# Fitting a nanobody to a DNA base-flipping protein

This site on a DNA base-flipping protein poses a mixed chemical problem. Its helices and loops place hydrophobic side chains beside charged and polar groups, so a binder must cover the oily surface without stranding polar atoms away from water. All structures and binding changes here came from computation, not experiment.

Target sequence: MDQFLVQIFAVIHQIPKGKVSTYGEIAKMAGYPGYARHVGKALGNLPEGSKLPWFRVINSQGKISLKGRDLDRQKQKLEAEGIEVSEIGKIALRKYKWQP

Starting nanobody (VHH): EVQLVESGGGLVQPGGSLRLSCAASGFTISLSDIIGWVRRAPGKGEELVARIFLIIGETSYADSVKGRFTISADISKNTAYLQMNSLRVEDTAVYYCAKESFSLRRPRGPFEYWGQGTLVTVSS

Here is the predicted structure of the unmutated complex.
């Protein structure tokens, strides 16, 4: 557990301002391919007010998977970094995907 | 047995400093732990004054103590600390160390383990 969390949080911390990654890519880069759902759970359990850039992580279809007010919050944070986000939470991965 | 034992409380003048310690016994503090300091003043409820999420080194503070208090942990010594500077009479309280473990299965909630508390008295 600790090793998985250390690795995925280290990868997420490195996502640059103005770029995004996907849950599956985070898991893969952390050495845990196939653990996309676990990355999502870890991000959902972050302490309130965390400075980890959780909002830079979206699903493999280039879409914010959160709904309602949570979608709006993530969208606002991405837009503050100059990332274009559609009304339904879609982001052009070809343009914004982090390529480390 | 899992225990958190606070120490370092006492009587101090306004403007003074104290360092509280929270020694863990019966378990080892791990990177997945969230550690907090909670205080209870006479006739008042509980206030979470400081919290640290060890895995990412992230801290947070109550507005009433921001800039004056610093939470830290030394895993090699199995101990967490609260450095309290520029103390005020209003900081008089019993201070409790508390912890919970971050996990994929449990929602973040109230602390699981609590110490017995250490009294800090700030008097003019």
């Amino acid at each position: 557990m600790d090793q998985f969390l250390v690795q995925i949080f280290a990868v997420i911390h490195q996502i640059p301002k103005g770029k995004v990654s996907t849950y599956g890519e985070i898991a893969k880069m952390a050495g845990y391919p196939g653990y996309a759902r676990h990355v999502g759970k870890a991000l959902g359990n972050l302490p309130e007010g965390s400075k980890l850039p959780w909002f830079r992580v979206i699903n493999s279809q280039g879409k914010i998977s959160l709904k309602g007010r949570d979608l709006d919050r993530q969208k606002q944070k991405l837009e503050a970094e100059g990332i274009e986000v559609s009304e339904i939470g879609k982001i052009a991965l070809r343009k914004y995907k982090w390529q480390p | 047995e899992v225990q958190l034992v606070e120490s370092g409380g006492g009587l101090v003048q306004p403007g003074g400093s104290l360092r509280l310690s929270c020694a863990a016994s019966g378990f080892t503090i791990s990177l997945s732990d969230i550690i907090g300091w909670v205080r209870r003043a006479p006739g008042k409820g509980e206030e979470l004054v400081a919290r640290i999420f060890l895995i990412i080194g992230e801290t947070s503070y109550a507005d009433s103590v921001k800039g004056r208090f610093t939470i830290s942990a030394d895993i090699s010594k199995n101990t967490a600390y609260l450095q309290m500077n520029s103390l005020r009479v209003e900081d008089t309280a019993v201070y409790y160390c508390a912890k919970e473990s971050f996990s994929l299965r449990r929602p973040r909630g109230p602390f699981e383990y609590w110490g017995q508390g250490t009294l800090v008295t700030v008097s003019s």

Residues are numbered sequentially along each chain, not by an antibody scheme. Each mutant was built on and compared with the reference, the best design up to that point.

## 1. L104N

Leu104 lay in CDR3, the nanobody's third binding loop, with unknown contacts because the starting design could not be placed reliably. Computed binding went up, and this mutant became the reference. Asn104 made no lasting contact with the target, so its contacts did not explain the gain.

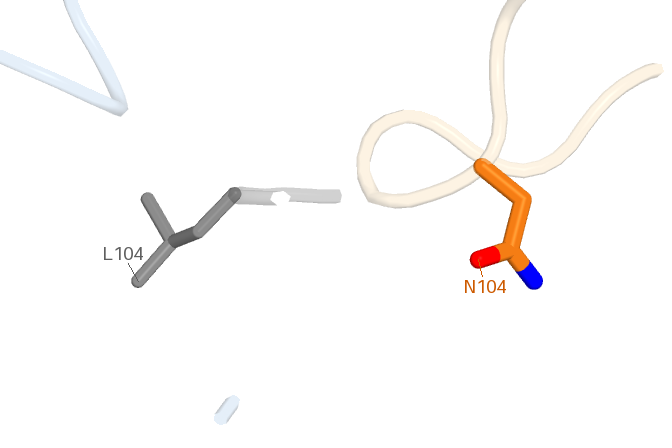
L104N with the old binder overlaid on the new pose, the old side chain gray and the new orange; target residues, blue in close-ups, are too distant to appear. These views use one predicted model apiece and draw its polar contacts as dashes; some don't hold up in repeat predictions, and the text doesn't count them.

## 2. R105I

Arg105 in CDR3 rested against target Asn45 and hydrogen-bonded to its backbone. With isoleucine, computed binding went down. The binder's placement became uncertain, possibly because isoleucine's side chain cannot donate that bond.

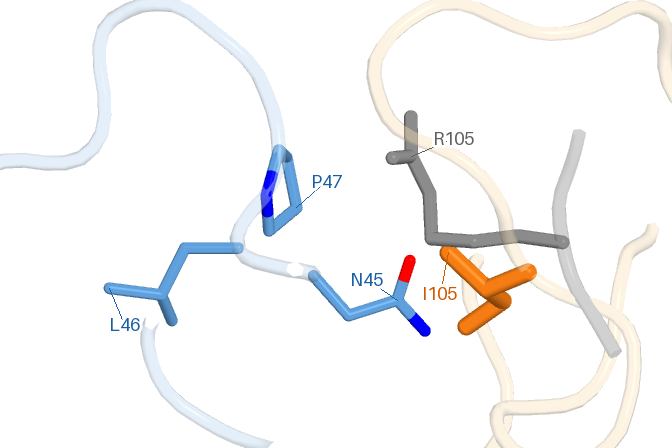
R105I overlaid on the earlier pose, with target Asn45, Leu46 and Pro47.

## 3. S32H/I55V

Ser32 in CDR1 hydrogen-bonded to target Asp2, while Ile55 in CDR2 touched target Leu5, Val6 and Phe9. Computed binding fell sharply. No dependable complex emerged, and neither substitution could be blamed individually.

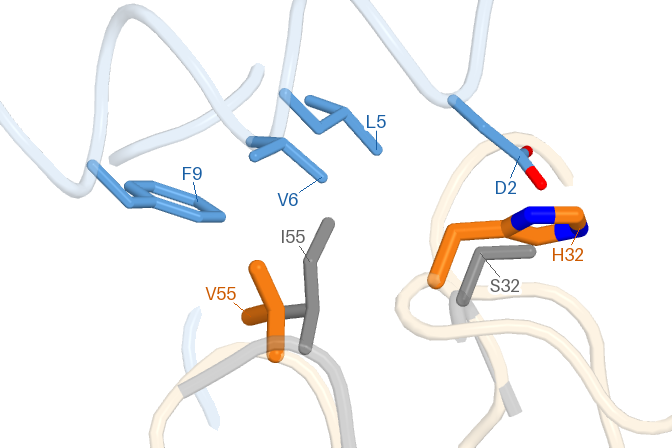
S32H/I55V with target Asp2, Leu5, Val6 and Phe9.

## 4. I56L

Ile56 in CDR2 contacted target Phe9. Leucine sent computed binding up substantially and was carried forward. Leu56 kept Phe9 and also reached target Leu52. Moving the side chain's branch one carbon outward probably let it fit against both.

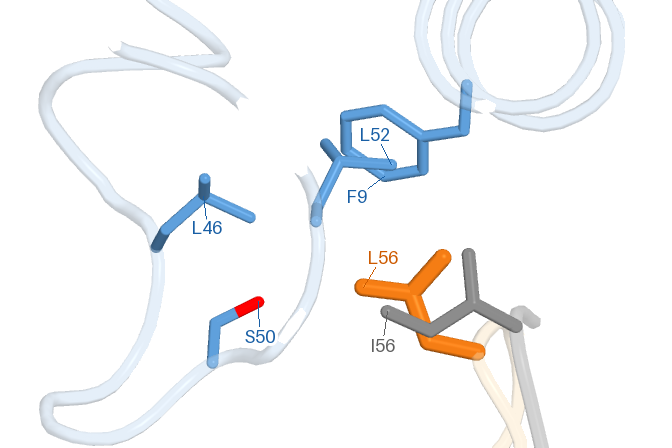
I56L with target Phe9, Leu46, Ser50 and Leu52.

## 5. L56V

Valine replaced the leucine that bridged target Phe9 and Leu52. Computed binding dropped steeply, and the pose became unreliable. Valine is shorter and, like isoleucine, branches next to the backbone, so it likely could not span the pair.

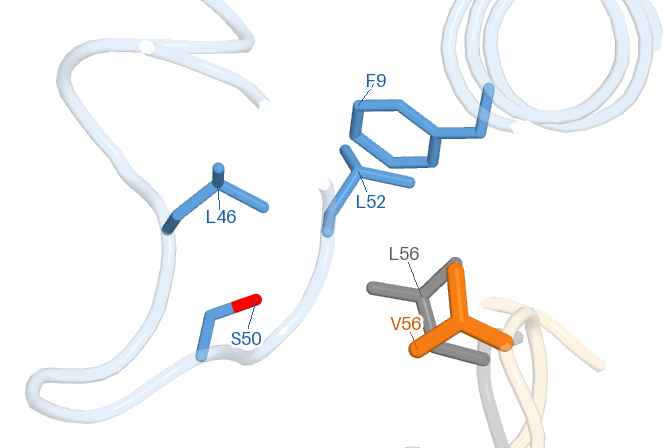
L56V with target Phe9, Leu46, Ser50 and Leu52.

## 6. I55V/L56V

This mutant shortened two neighbors that together covered target Leu5, Val6, Phe9 and Leu52. Computed binding went far down, leaving no trustworthy arrangement. L56V had done that alone, so the effect of Val55 remained unclear.

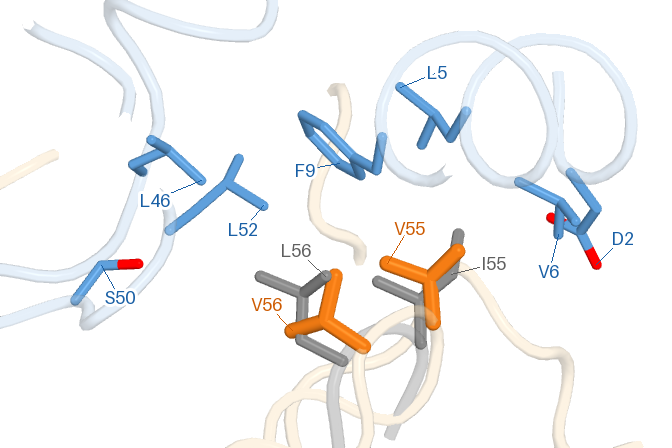
I55V/L56V with target Leu5, Val6, Phe9, Leu52 and nearby residues.

## 7. S30D

Ser30 in CDR1 formed a hydrogen bond with target Asp2. The substitution lowered computed binding. Asp30 put a negative charge near that of Asp2, probably trading attraction for repulsion.

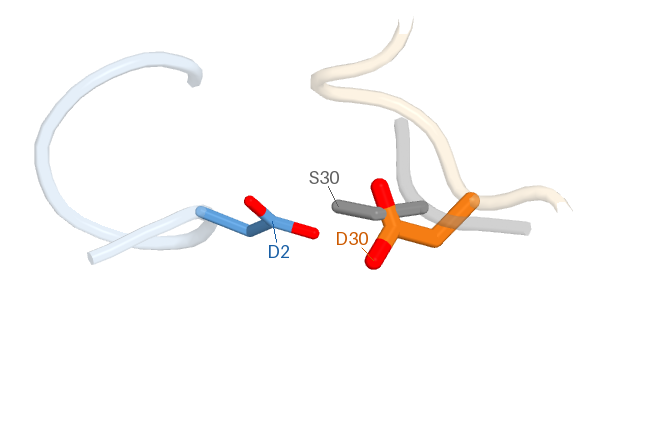
S30D with target Asp2.

## 8. R105M

Methionine took the place of Arg105, the partner of target Asn45. Computed binding went down heavily, and the model could not settle on a pose. Methionine is long and flexible, which suggested that reach without arginine's polar tip was insufficient.

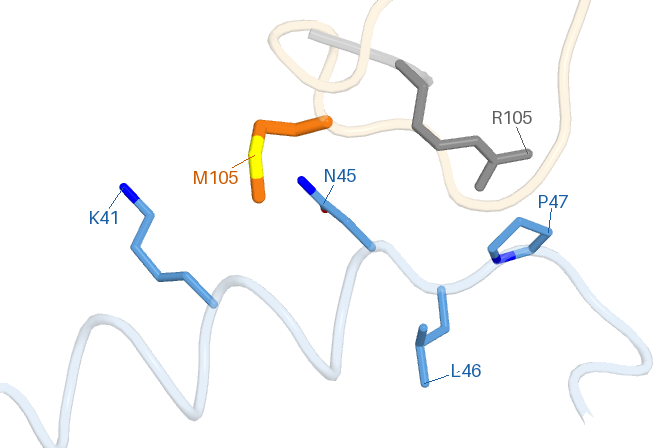
R105M overlaid on the earlier pose, with target Lys41, Asn45, Leu46 and Pro47.

## 9. F102Y/R105L

Phe102 in CDR3 lay against target Leu5, Phe9, Ala42, Asn45 and Leu46. Its backbone hydrogen-bonded to Asn45, which Arg105 also held. Changing both brought a large fall in computed binding, with no clear placement. Losing arginine may have contributed, but the two effects were not separated.

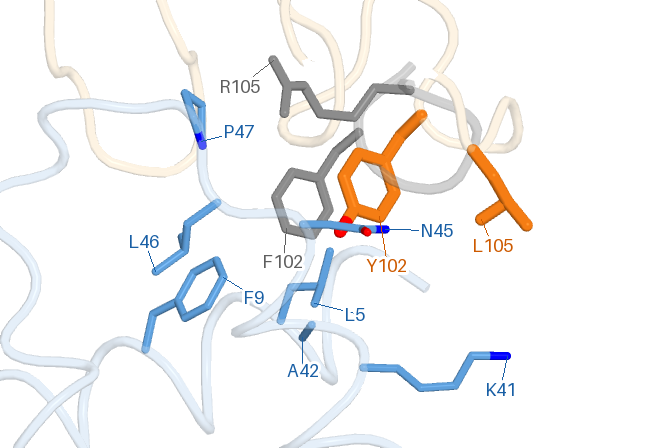
F102Y/R105L overlaid on the earlier pose, with target residues including Leu5, Phe9, Ala42 and Asn45.

## 10. F53I/R105Q

Phe53 in CDR2 touched target Phe9 and Pro47, and Arg105 engaged target Asn45. Computed binding declined greatly. The complex was too uncertain to interpret, and losing the ring, the arginine or both could have been responsible.

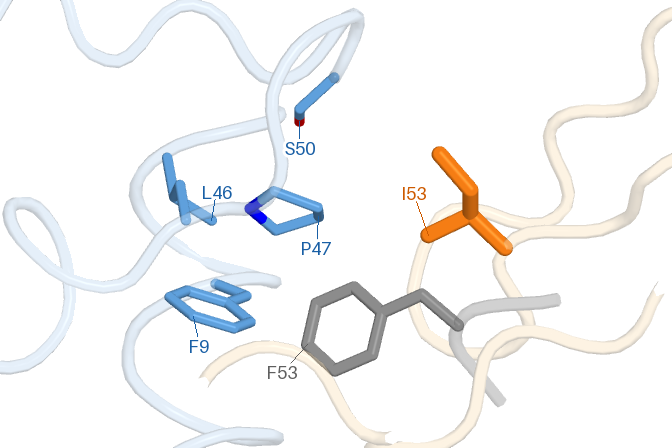
F53I with target Phe9, Leu46, Pro47 and Ser50.

## 11. F53D

Here only the ring lying against target Phe9 and Pro47 was replaced. Computed binding plunged, and the binder had no well-defined position. A small, charged aspartate presumably covered these nonpolar residues poorly and was costly to remove from water.

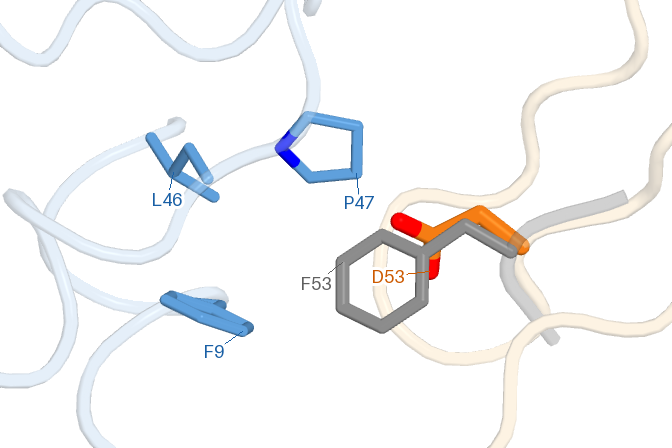
F53D overlaid on the earlier pose, with target Phe9, Leu46 and Pro47.

## 12. F102Y

This substitution added a hydroxyl to the ring nestled among target Leu5, Phe9, Ala42, Asn45 and Leu46. Computed binding went down. Tyr102 kept those contacts and added hydrogen bonds to the backbone of Ala42 and Leu46. The new bonds may not have repaid the cost of burying the hydroxyl.

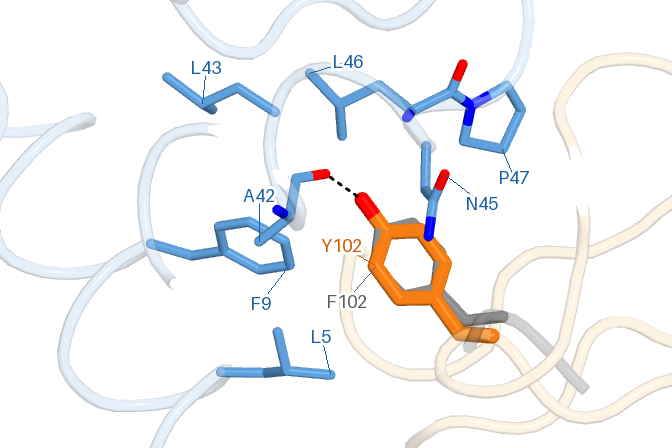
F102Y with target Leu5, Phe9, Ala42, Asn45, Leu46 and nearby residues.

## 13. I55V/N104L

Ile55 touched target Leu5, Val6 and Phe9, whereas Asn104, here returned to leucine, had no consistent partner. Computed binding rose, and both substitutions entered the reference.

Val55 kept the same partners, and Leu104 met target Met1, Phe4, His38 and Ala42. The binder's backbone gained hydrogen bonds from Ser32 to target Asp2 and from Ser103 and Arg106 to target Asn45. Meanwhile, Phe102 lost its backbone bond to Asn45 and its contacts with target Phe9 and Leu46.

The added hydrophobic coverage plausibly helped, though neither substitution was isolated. Since removing Leu104 had helped in mutant 1, its value probably depended on the residues at binder positions 55 and 56.

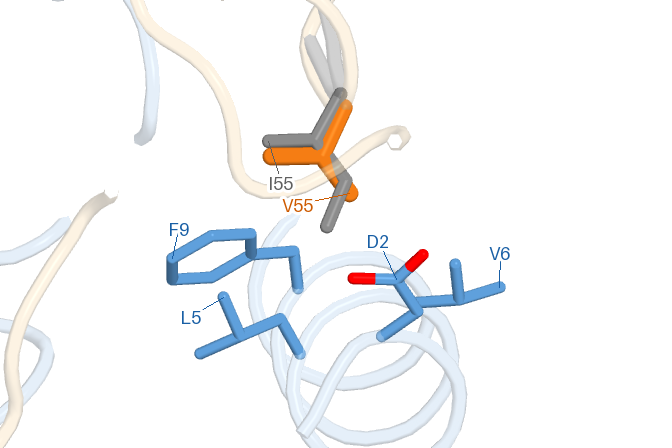
I55V with target Asp2, Leu5, Val6 and Phe9.

## 14. L104P

Proline replaced the leucine covering target Met1, Phe4, His38 and Ala42. Computed binding went down sharply, and the pose was no longer dependable. Proline has less reach and restricts the backbone, so it may have distorted CDR3.

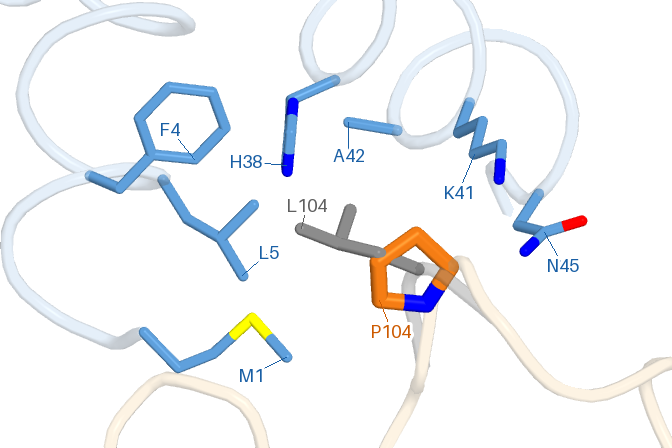
L104P overlaid on the earlier pose, with target residues including Met1, Phe4, His38 and Ala42.

## 15. E100R

Glu100 in CDR3 had no persistent contact with the target. Reversing its charge drove computed binding far down. Arg100 also lacked a partner, but Arg51 lost its hydrogen bond to the backbone of target Glu48, and the Arg106 backbone lost its bond to target Asn45. Glu100 may have helped organize these arginine-bearing loops.

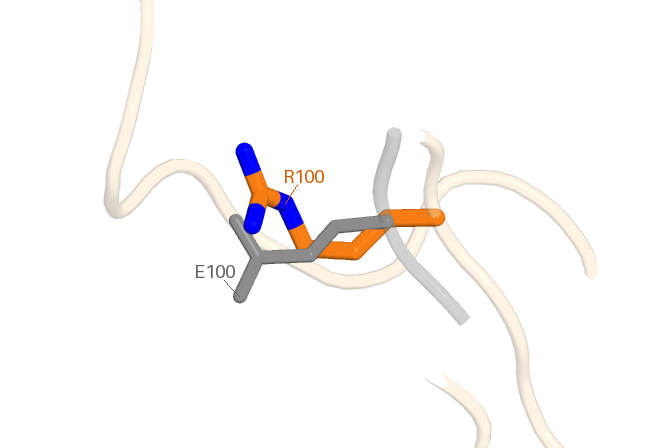
E100R, with no target residue near enough to draw.

## 16. F102Y

Tyrosine was tried in the updated reference, where Phe102 touched target Leu5, Ala42 and Asn45. Computed binding fell steeply. Tyr102 preserved those contacts and again bonded to the backbone of target Ala42 and Leu46, consistent with a hydroxyl that cost more than it returned.

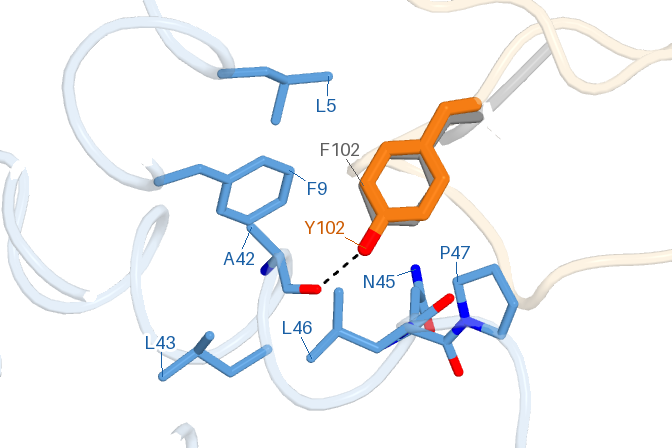
F102Y with target Leu5, Ala42, Asn45, Leu46 and nearby residues.

## 17. L31P

Leu31 in CDR1 leaned on target Asp2 and hydrogen-bonded to it through the binder's backbone. Computed binding went down. Pro31 only grazed Asp2, probably because proline lacks the backbone NH needed for that bond.

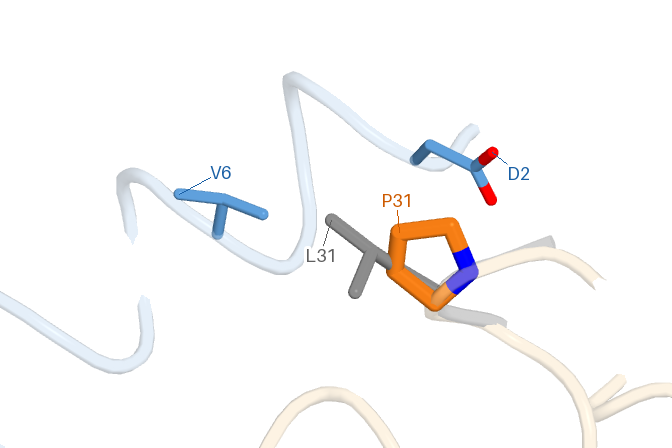
L31P with target Asp2 and Val6.

## What the target wants from a binder

Mutant 13 was the best design overall, with computed binding far above the start and a moderately confident interface. Because position 104 returned to leucine, its net change was I55V/I56L.

Final nanobody: EVQLVESGGGLVQPGGSLRLSCAASGFTISLSDIIGWVRRAPGKGEELVARIFLVLGETSYADSVKGRFTISADISKNTAYLQMNSLRVEDTAVYYCAKESFSLRRPRGPFEYWGQGTLVTVSS

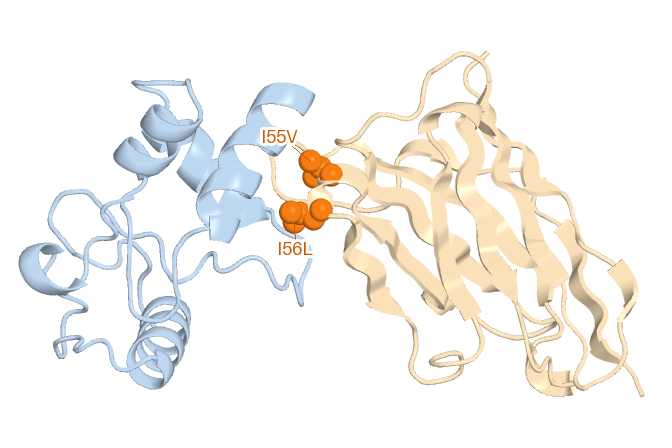
The final complex, with the target pale blue, the binder pale orange and side chains that differ from the start as orange spheres.

The predictions favored a closely fitted hydrophobic center. In CDR2, that meant an aromatic ring at 53 against target Phe9 and Pro47, a branched aliphatic residue at 55 against Leu5, Val6 and Phe9, and specifically leucine at 56 to reach Leu52. In CDR3, they favored phenylalanine at 102 and, alongside Val55 and Leu56, leucine at 104.

Around that center, they favored hydrogen-bond partners: CDR1 serines and backbone for target Asp2, the CDR3 backbone for target Asn45, and binder Arg51 and Glu58 for the target loop from Glu48 to Leu52. They also favored keeping Glu100 and Arg105, although neither had a steady contact in the final model.

The changes to avoid, as predicted, were negative charge at binder positions 30 or 53, valine at 56, arginine at 100, proline at 31 or 104, and tyrosine at 102, even with its extra hydrogen bonds.